Interviewer: The target is a Rieske domain-containing protein from Hyphomicrobiales: MSEQVPVCRSDELKEGAVRVCTIGDVEIGIIRHNGGCHAYKNVCPHQGGPVCEGVRMPQVEDVIDENGLFVCQKFNENDMHIVCPWHGYEFHIESGEHVIDPKVRLKKYDVVEREGQIYVAI

The starting minibinder is: RHYREFKIRNGKIKDPEIERFAREVFLEAMDKGYSLRQSVIITLANVMMEYGLTYRELEEYGLFAKD

Modelled complex:
């Protein structure tokens, strides 16, 4: 049975924001996305960067015209990513899986939100 | 050759300081051997972090506007 460690009040974590906390000797980032919360160890599997302290950005997609020529880029807001600030490694925000190699992923923790309080299950 | 692709990939940034910063980050990433895609992601992330912008504000800045 995991312990639920209080992190912050629900209204302190706005949509798209991240809260980094330390529980024991582990840094964990808690991210508000589409009303829910996702918690990940703040260590990028690439080279150990503070992955939760970068940015959240949707999938960048190329727009190609009918002649096969590049037109521009656009965001696909249905596919939000966590982007590590060190080398731009991208991870799906809901699963923590790397966007290119799904065998590479962030360590994920369960989040419980009740009575206006956010908890992380260790 | 990379200069032309950078403007297309990043659209038109209305603030000259932000445009200069973005171009410098992008060119440095390309010079370090990052792929075009990775260099774009690095550039967008750095602009968001340096200027406190959200990704939606990047769109409003015209980052993805057509030529």
């Amino acid at each position: 049975m995991s312990e639920q460690v209080p992190v912050c009040r629900s209204d302190e974590l706005k949509e798209g924001a991240v809260r980094v906390c330390t529980i024991g000797d582990v840094e964990i980032g808690i991210i508000r996305h589409n009303g829910g919360c996702h918690a990940y160890k703040n260590v990028c599997p690439h080279q150990g960067g503070p992955v939760c302290e970068g940015v959240r950005m949707p999938q960048v997609e190329d727009v190609i015209d009918e002649n096969g020529l590049f037109v521009c880029q656009k965001f696909n807001e249905n596919d939000m990513h966590i982007v590590c600030p060190w080398h731009g490694y991208e991870f799906h925000i809901e699963s923590g899986e790397h966007v290119i190699d799904p065998k590479v992923r962030l360590k994920k923790y369960d989040v419980v939100e009740r009575e206006g309080q956010i908890y992380v299950a260790i | 050759r990379h200069y032309r692709e950078f403007k297309i990939r990043n659209g038109k940034i209305k603030d000259p300081e932000i445009e200069r910063f973005a171009r410098e980050v992008f060119l440095e990433a390309m010079d370090k051997g990052y792929s075009l895609r990775q260099s774009v992601i690095i550039t967008l992330a750095n602009v968001m972090m340096e200027y406190g912008l959200t990704y939606r504000e990047l769109e409003e800045y015209g980052l993805f506007a057509k030529d």

All structures and outcomes here are computed predictions, with no binding measured.

Judge the mutant with Q to M at position 38 and I to F at position 41: does binding to the target drop?

Designer: Yes, predicted binding drops sharply. In the starting binder's third helix, Q38 hydrogen-bonds to the backbone of target H87 and G88, while I41 rests against target V60, G88 and E90. The mutant has no reliable placement, and this pair alone cannot show which change is responsible. The start remains our reference.

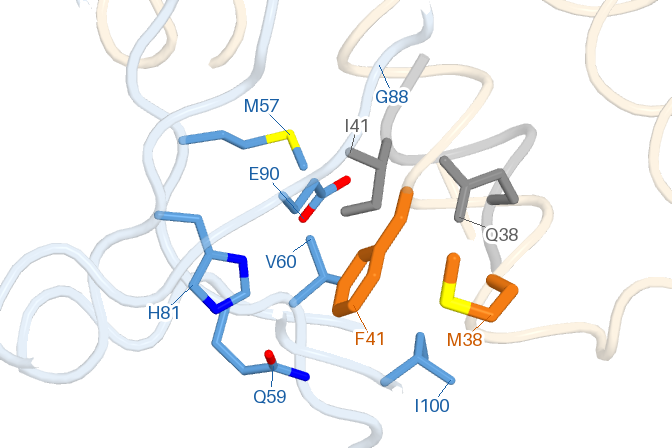
Q to M at position 38 and I to F at position 41, with old side chains gray, new ones orange, and target residues including V60, G88 and E90 blue. Dashes in these pictures mark polar contacts in a single prediction; the text counts only contacts that most of the models share.

Interviewer: Does I to F at position 41 alone impair binding?

Designer: Yes, predicted binding is badly impaired, again with no dependable pose. Phenylalanine is enough to do the damage, probably because its rigid ring cannot fit where isoleucine meets target V60, G88 and E90.

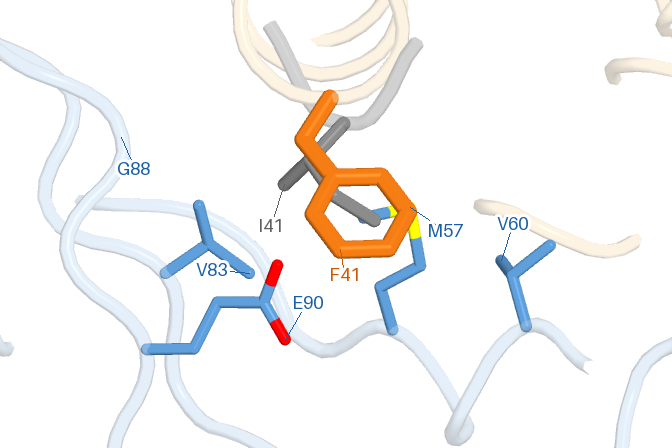
I to F at position 41, with target M57, V60, V83, G88 and E90.

Interviewer: If we swap in R to L at position 37 and A to D at position 45, does the binder hold on any differently?

Designer: Yes, it is predicted to lose much of its hold, and its placement becomes uncertain. Both changes are in helix 3. Leucine cannot reproduce R37's hydrogen bond to target Q59 or its salt bridge to target E90. Aspartate puts a charge where A45 grazes the target's nonpolar V55, M57 and V83. Either could be costly.

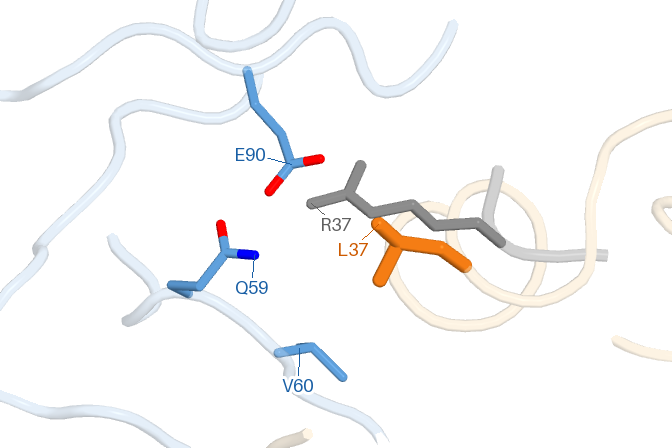
R to L at position 37, overlaid on the reference pose, with target Q59, V60 and E90.

Interviewer: If we introduce Q to N at position 38 and F to T at position 64, should we expect improvement?

Designer: No, expect a steep decline, with no trustworthy pose. The shorter asparagine may not reach the target backbone, and threonine puts a polar group where the binder's loop residue F64 lies against target Q73, K74 and F75. Their effects cannot be separated.

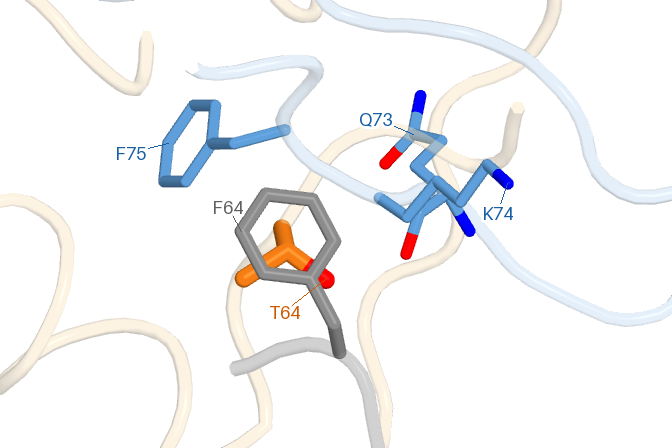
F to T at position 64, overlaid on the reference pose, with target Q73, K74 and F75.

Interviewer: Does Y to L at position 55, with K to I at position 66, weaken binding?

Designer: Yes, greatly in the prediction, which finds no convincing placement. Binder Y55, in helix 4, lies against target P58, F75, E77 and M80, whereas loop residue K66 has no lasting contact. Losing the ring seems the likelier cause, though the pair does not isolate it.

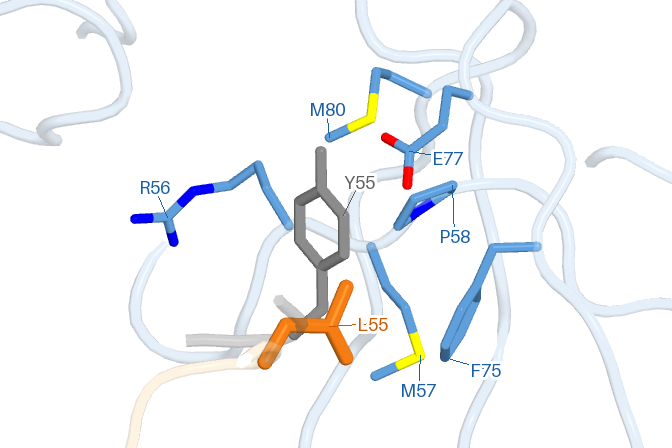
Y to L at position 55, with target P58, F75, E77 and M80.

Interviewer: Judge N to F at position 10: does binding drop?

Designer: No, predicted binding climbs, and this becomes the reference. Either residue only brushes target Q73 from helix 1, so direct contact does not explain the gain. Elsewhere, binder R9 gains a hydrogen bond to target Q73, R37 bonds to the backbone of target V60, and Y55 meets target M57. The binder may simply be better seated.

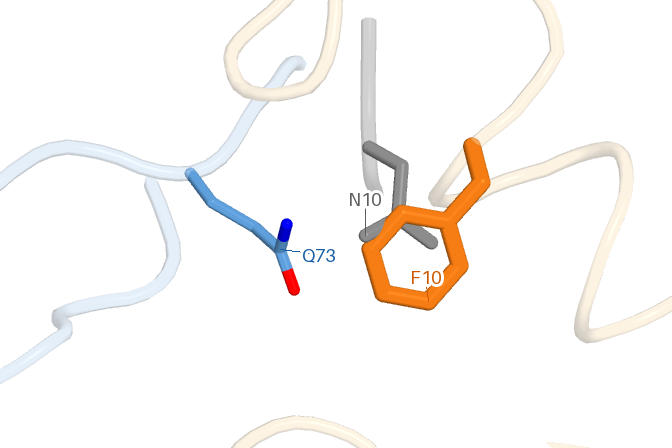
N to F at position 10, with target Q73.

Interviewer: Does F to W at position 64 impair binding?

Designer: Yes, modelled binding is impaired. Tryptophan stays against target Q73, K74 and F75 and hydrogen-bonds to the Q73 backbone. But contact with target V60 goes, as does binder R9's bond to target Q73. The larger ring may crowd this loop.

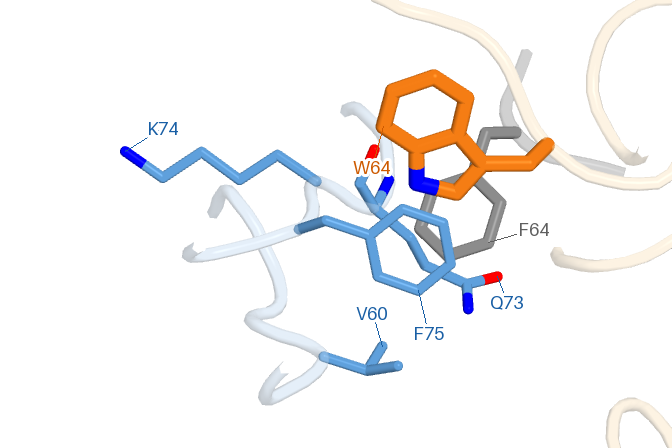
F to W at position 64, with target V60, Q73, K74 and F75.

Interviewer: If we swap in Q to L at position 38, does the binder hold on any differently?

Designer: Not really; the prediction is about the same, and the reference keeps Q38. Leucine trades a hydrogen bond to the backbone of target H87 for packing against target G88, so that bond appears replaceable.

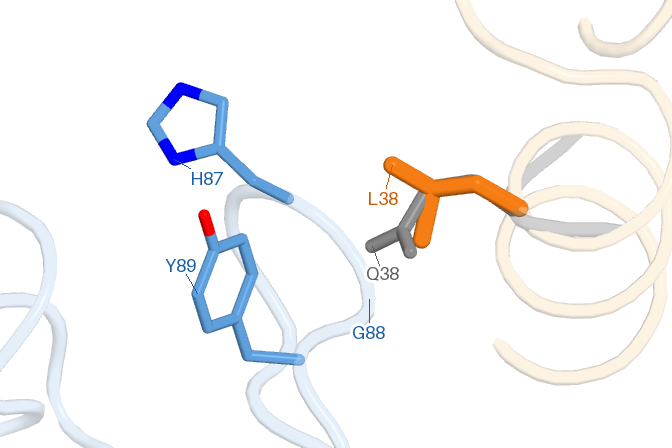
Q to L at position 38, with target H87, G88 and Y89.

Interviewer: If we introduce I to H at position 42 and D to N at position 67, should we expect improvement?

Designer: Yes, improvement is expected, and both enter the reference. In helix 3, histidine lies against target H87 as isoleucine does, perhaps suiting that polar ring better. At the binder's tail, asparagine removes a negative charge and a faint contact with target V71. Binder I41 gains contact with target V83, while binder L58 leaves target F75. Neither change can take the credit alone.

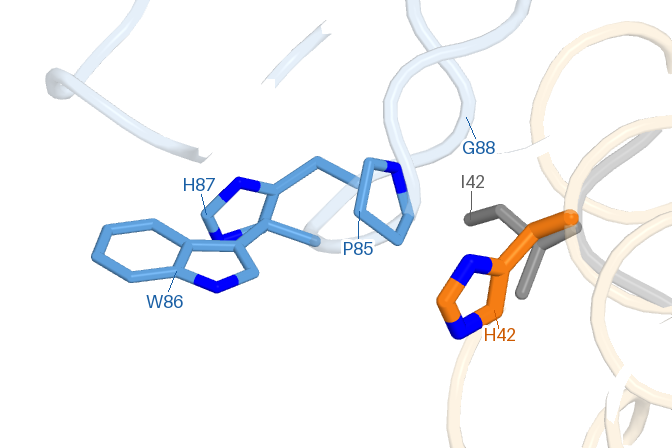
I to H at position 42, with target P85, W86, H87 and G88.

Interviewer: Does Y to K at position 55 weaken binding?

Designer: Yes, it is predicted to. Lysine still meets target P58 and F75, and replaces tyrosine's hydrogen bond to target E77 with a salt bridge. However, it loses target M57 and M80, and binder R56 loses its own bridge to E77. A charge pair seems a poor substitute for broad aromatic packing.

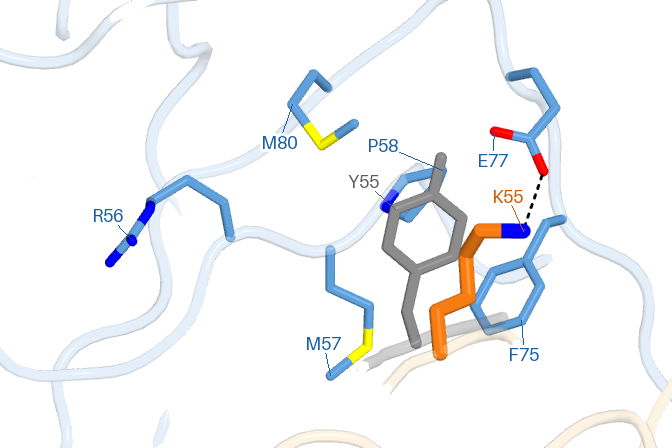
Y to K at position 55, with target M57, P58, F75, E77 and M80.

Interviewer: Judge Y to I at position 55: does binding drop?

Designer: Yes, computed binding drops. Isoleucine keeps target M57, P58 and F75 but misses E77 and M80, and binder R56's salt bridge goes again. Being hydrophobic is apparently not enough without tyrosine's reach and hydroxyl.

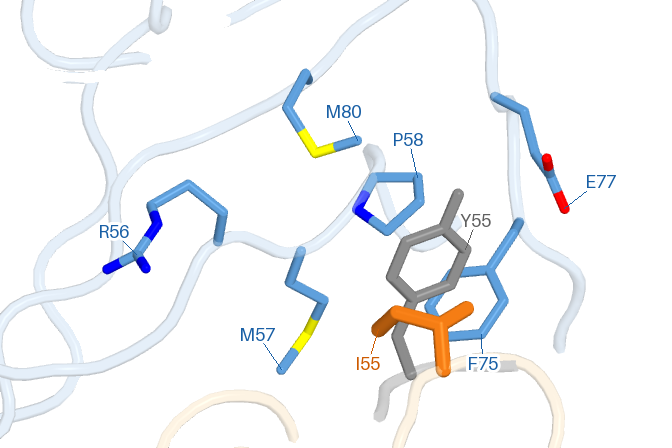
Y to I at position 55, with target M57, P58, F75, E77 and M80.

Interviewer: Does R to N at position 9 impair binding?

Designer: No, predicted binding is left about intact, but the pose shifts. This helix 1 position loses its salt bridge to target D62 and its packing against target F70, while binder R37 and Q38 lose hydrogen bonds. New contacts, from binder H2 to target E77 and binder Y3 to target K74, may compensate. The reference keeps R9.

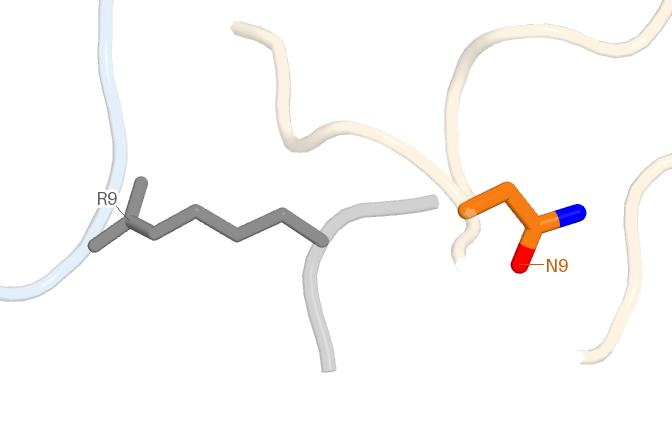
R to N at position 9, with the old binder overlaid on the new pose.

Interviewer: If we swap in I to R at position 41 and H to L at position 42, does the binder hold on any differently?

Designer: Yes, its predicted hold is far weaker. The new arginine hydrogen-bonds to target Q59, H81 and the P58 backbone and bridges to target E90, but gives up target V60 and V83. Binder R37 loses its bonds to target Q59, V60 and E90, suggesting the arginines compete. Leucine also leaves target H87 and only skims G88, so either change may contribute.

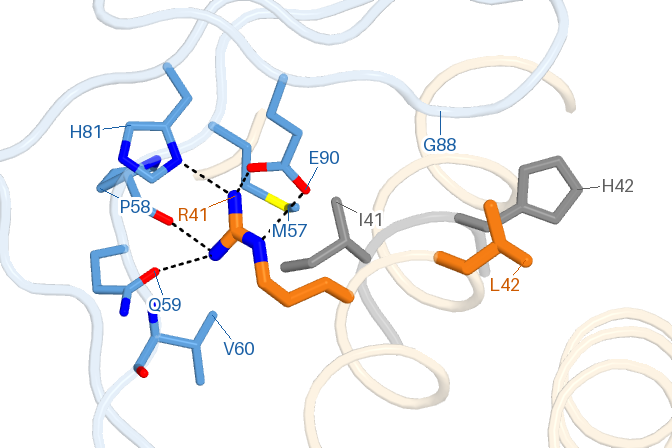
I to R at position 41 and H to L at position 42, with target P58, Q59, V60, H81, G88 and E90.

Interviewer: If we introduce R to K at position 56, should we expect improvement?

Designer: No, expect no meaningful change, so R56 stays. Its salt bridge from helix 4 to target E77 fades to a glancing contact with lysine. That suggests the position 55 mutants suffer mainly from losing tyrosine's own contacts.

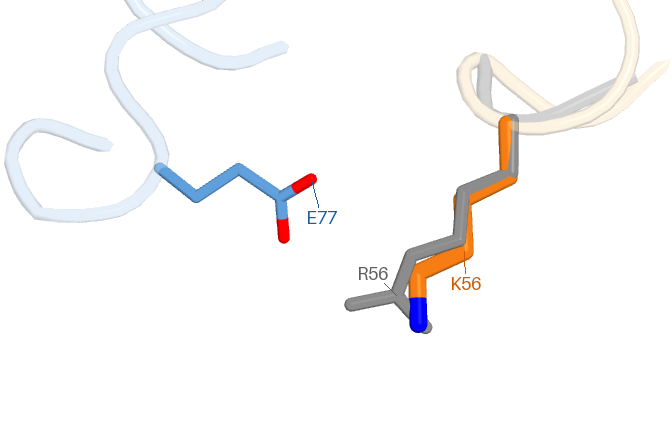
R to K at position 56, with target E77.

Interviewer: Does R to Q at position 9 weaken binding?

Designer: Yes, in the prediction it does. Glutamine hydrogen-bonds to target Q73 but gives up target D62 and F70, and binder H42 leaves target H87. Arginine's contacts seem to matter unless something offsets their loss, as the shifted pose may with asparagine.

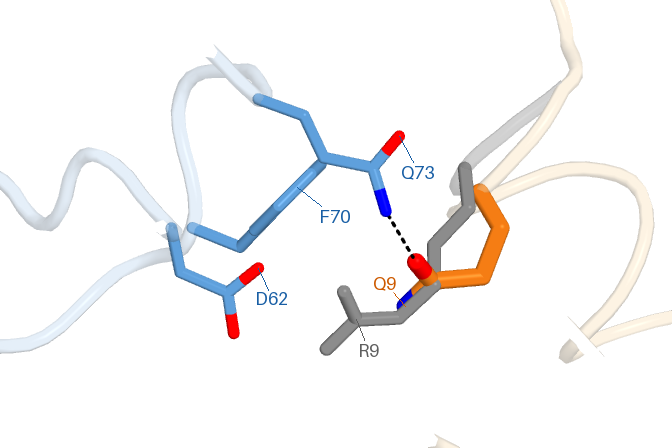
R to Q at position 9, with target D62, F70 and Q73.

Interviewer: Judge F to V at position 64: does binding drop?

Designer: No, predicted binding climbs, and V64 joins the reference. Valine itself touches less, keeping target K74 and F75 but not V60 or Q73. Around it, binder R9 gains a backbone hydrogen bond with target Q73, M48 reaches target M57, and L58 returns to target F75. A small nonpolar side chain may let the surfaces settle closer.

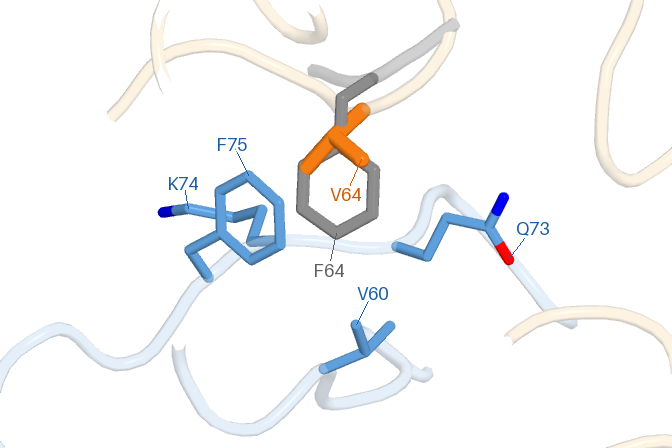
F to V at position 64, with target V60, Q73, K74 and F75.

Interviewer: Does L to W at position 58, with A to W at position 65, impair binding?

Designer: Yes, predicted binding is severely impaired. In helix 4, W58 still meets target F75. In the loop, W65 keeps alanine's contact with target C72 and backbone bond to target Q73, and adds target V63. Binder R9's backbone bond and M48's contact with target M57 disappear. Crowding by either ring is plausible, though the contacts hardly explain so large a fall.

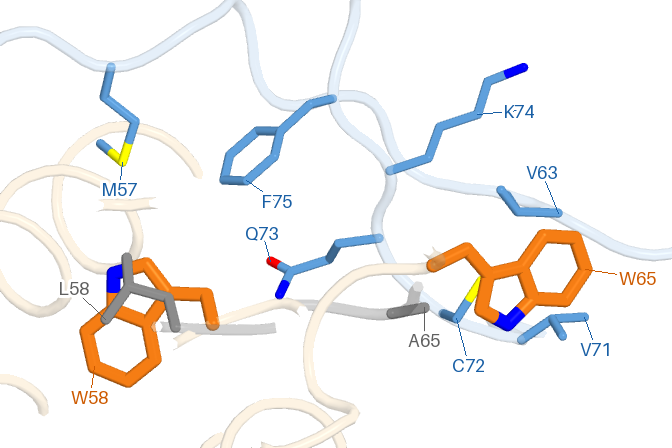
L to W at position 58 and A to W at position 65, with target V63, C72, Q73 and F75.

Interviewer: If we swap in Y to R at position 34, does the binder hold on any differently?

Designer: Not really; the predicted hold is much the same, so Y34 stays. This loop tyrosine only grazes target W86 and H87. Arginine rests against that histidine, and binder I41 picks up target G88, without evident benefit.

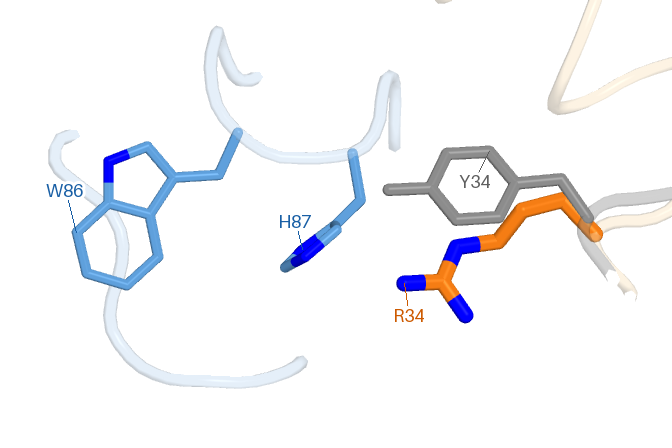
Y to R at position 34, with target W86 and H87.

Interviewer: Which design ranks best overall?

Designer: The one carrying N to F at position 10, I to H at position 42, F to V at position 64 and D to N at position 67. It ranks far above the start, with a confidently predicted interface: RHYREFKIRFGKIKDPEIERFAREVFLEAMDKGYSLRQSVIHTLANVMMEYGLTYRELEEYGLVAKN

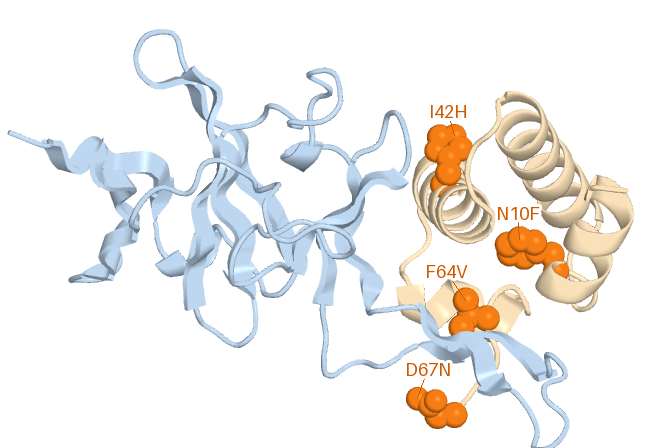
The whole final complex, with the target pale blue, the binder pale orange, and side chains that differ from the start as orange spheres.

Interviewer: What does this target want from a binder?

Designer: The predictions favor nonpolar packing edged with polar bonds. In helix 3, that means isoleucine at 41 against target V60 and V83, with L44, M48 and M49 covering target V55, M57 and P85, and arginine at 37 reaching target Q59 and E90. In helix 4, they favor tyrosine at 55, spanning target M57, P58, F75, E77 and M80.

At the edges, they favor arginine at 9 facing target D62, phenylalanine at 10, and a compact valine at 64, beside the backbone pairing of binder A65 with target Q73. Histidine at 42 and asparagine at 67 are supported only together. Binder positions 34, 38 and 56 tolerate arginine, leucine and lysine, respectively.

The predictions argue against phenylalanine at 41, lysine or isoleucine at 55, glutamine at 9 and tryptophan at 64. Paired changes also cast doubt on charge at 41 or 45 and on tryptophan at 58 or 65. Extra contacts from one side chain tend not to pay when its neighbors lose theirs.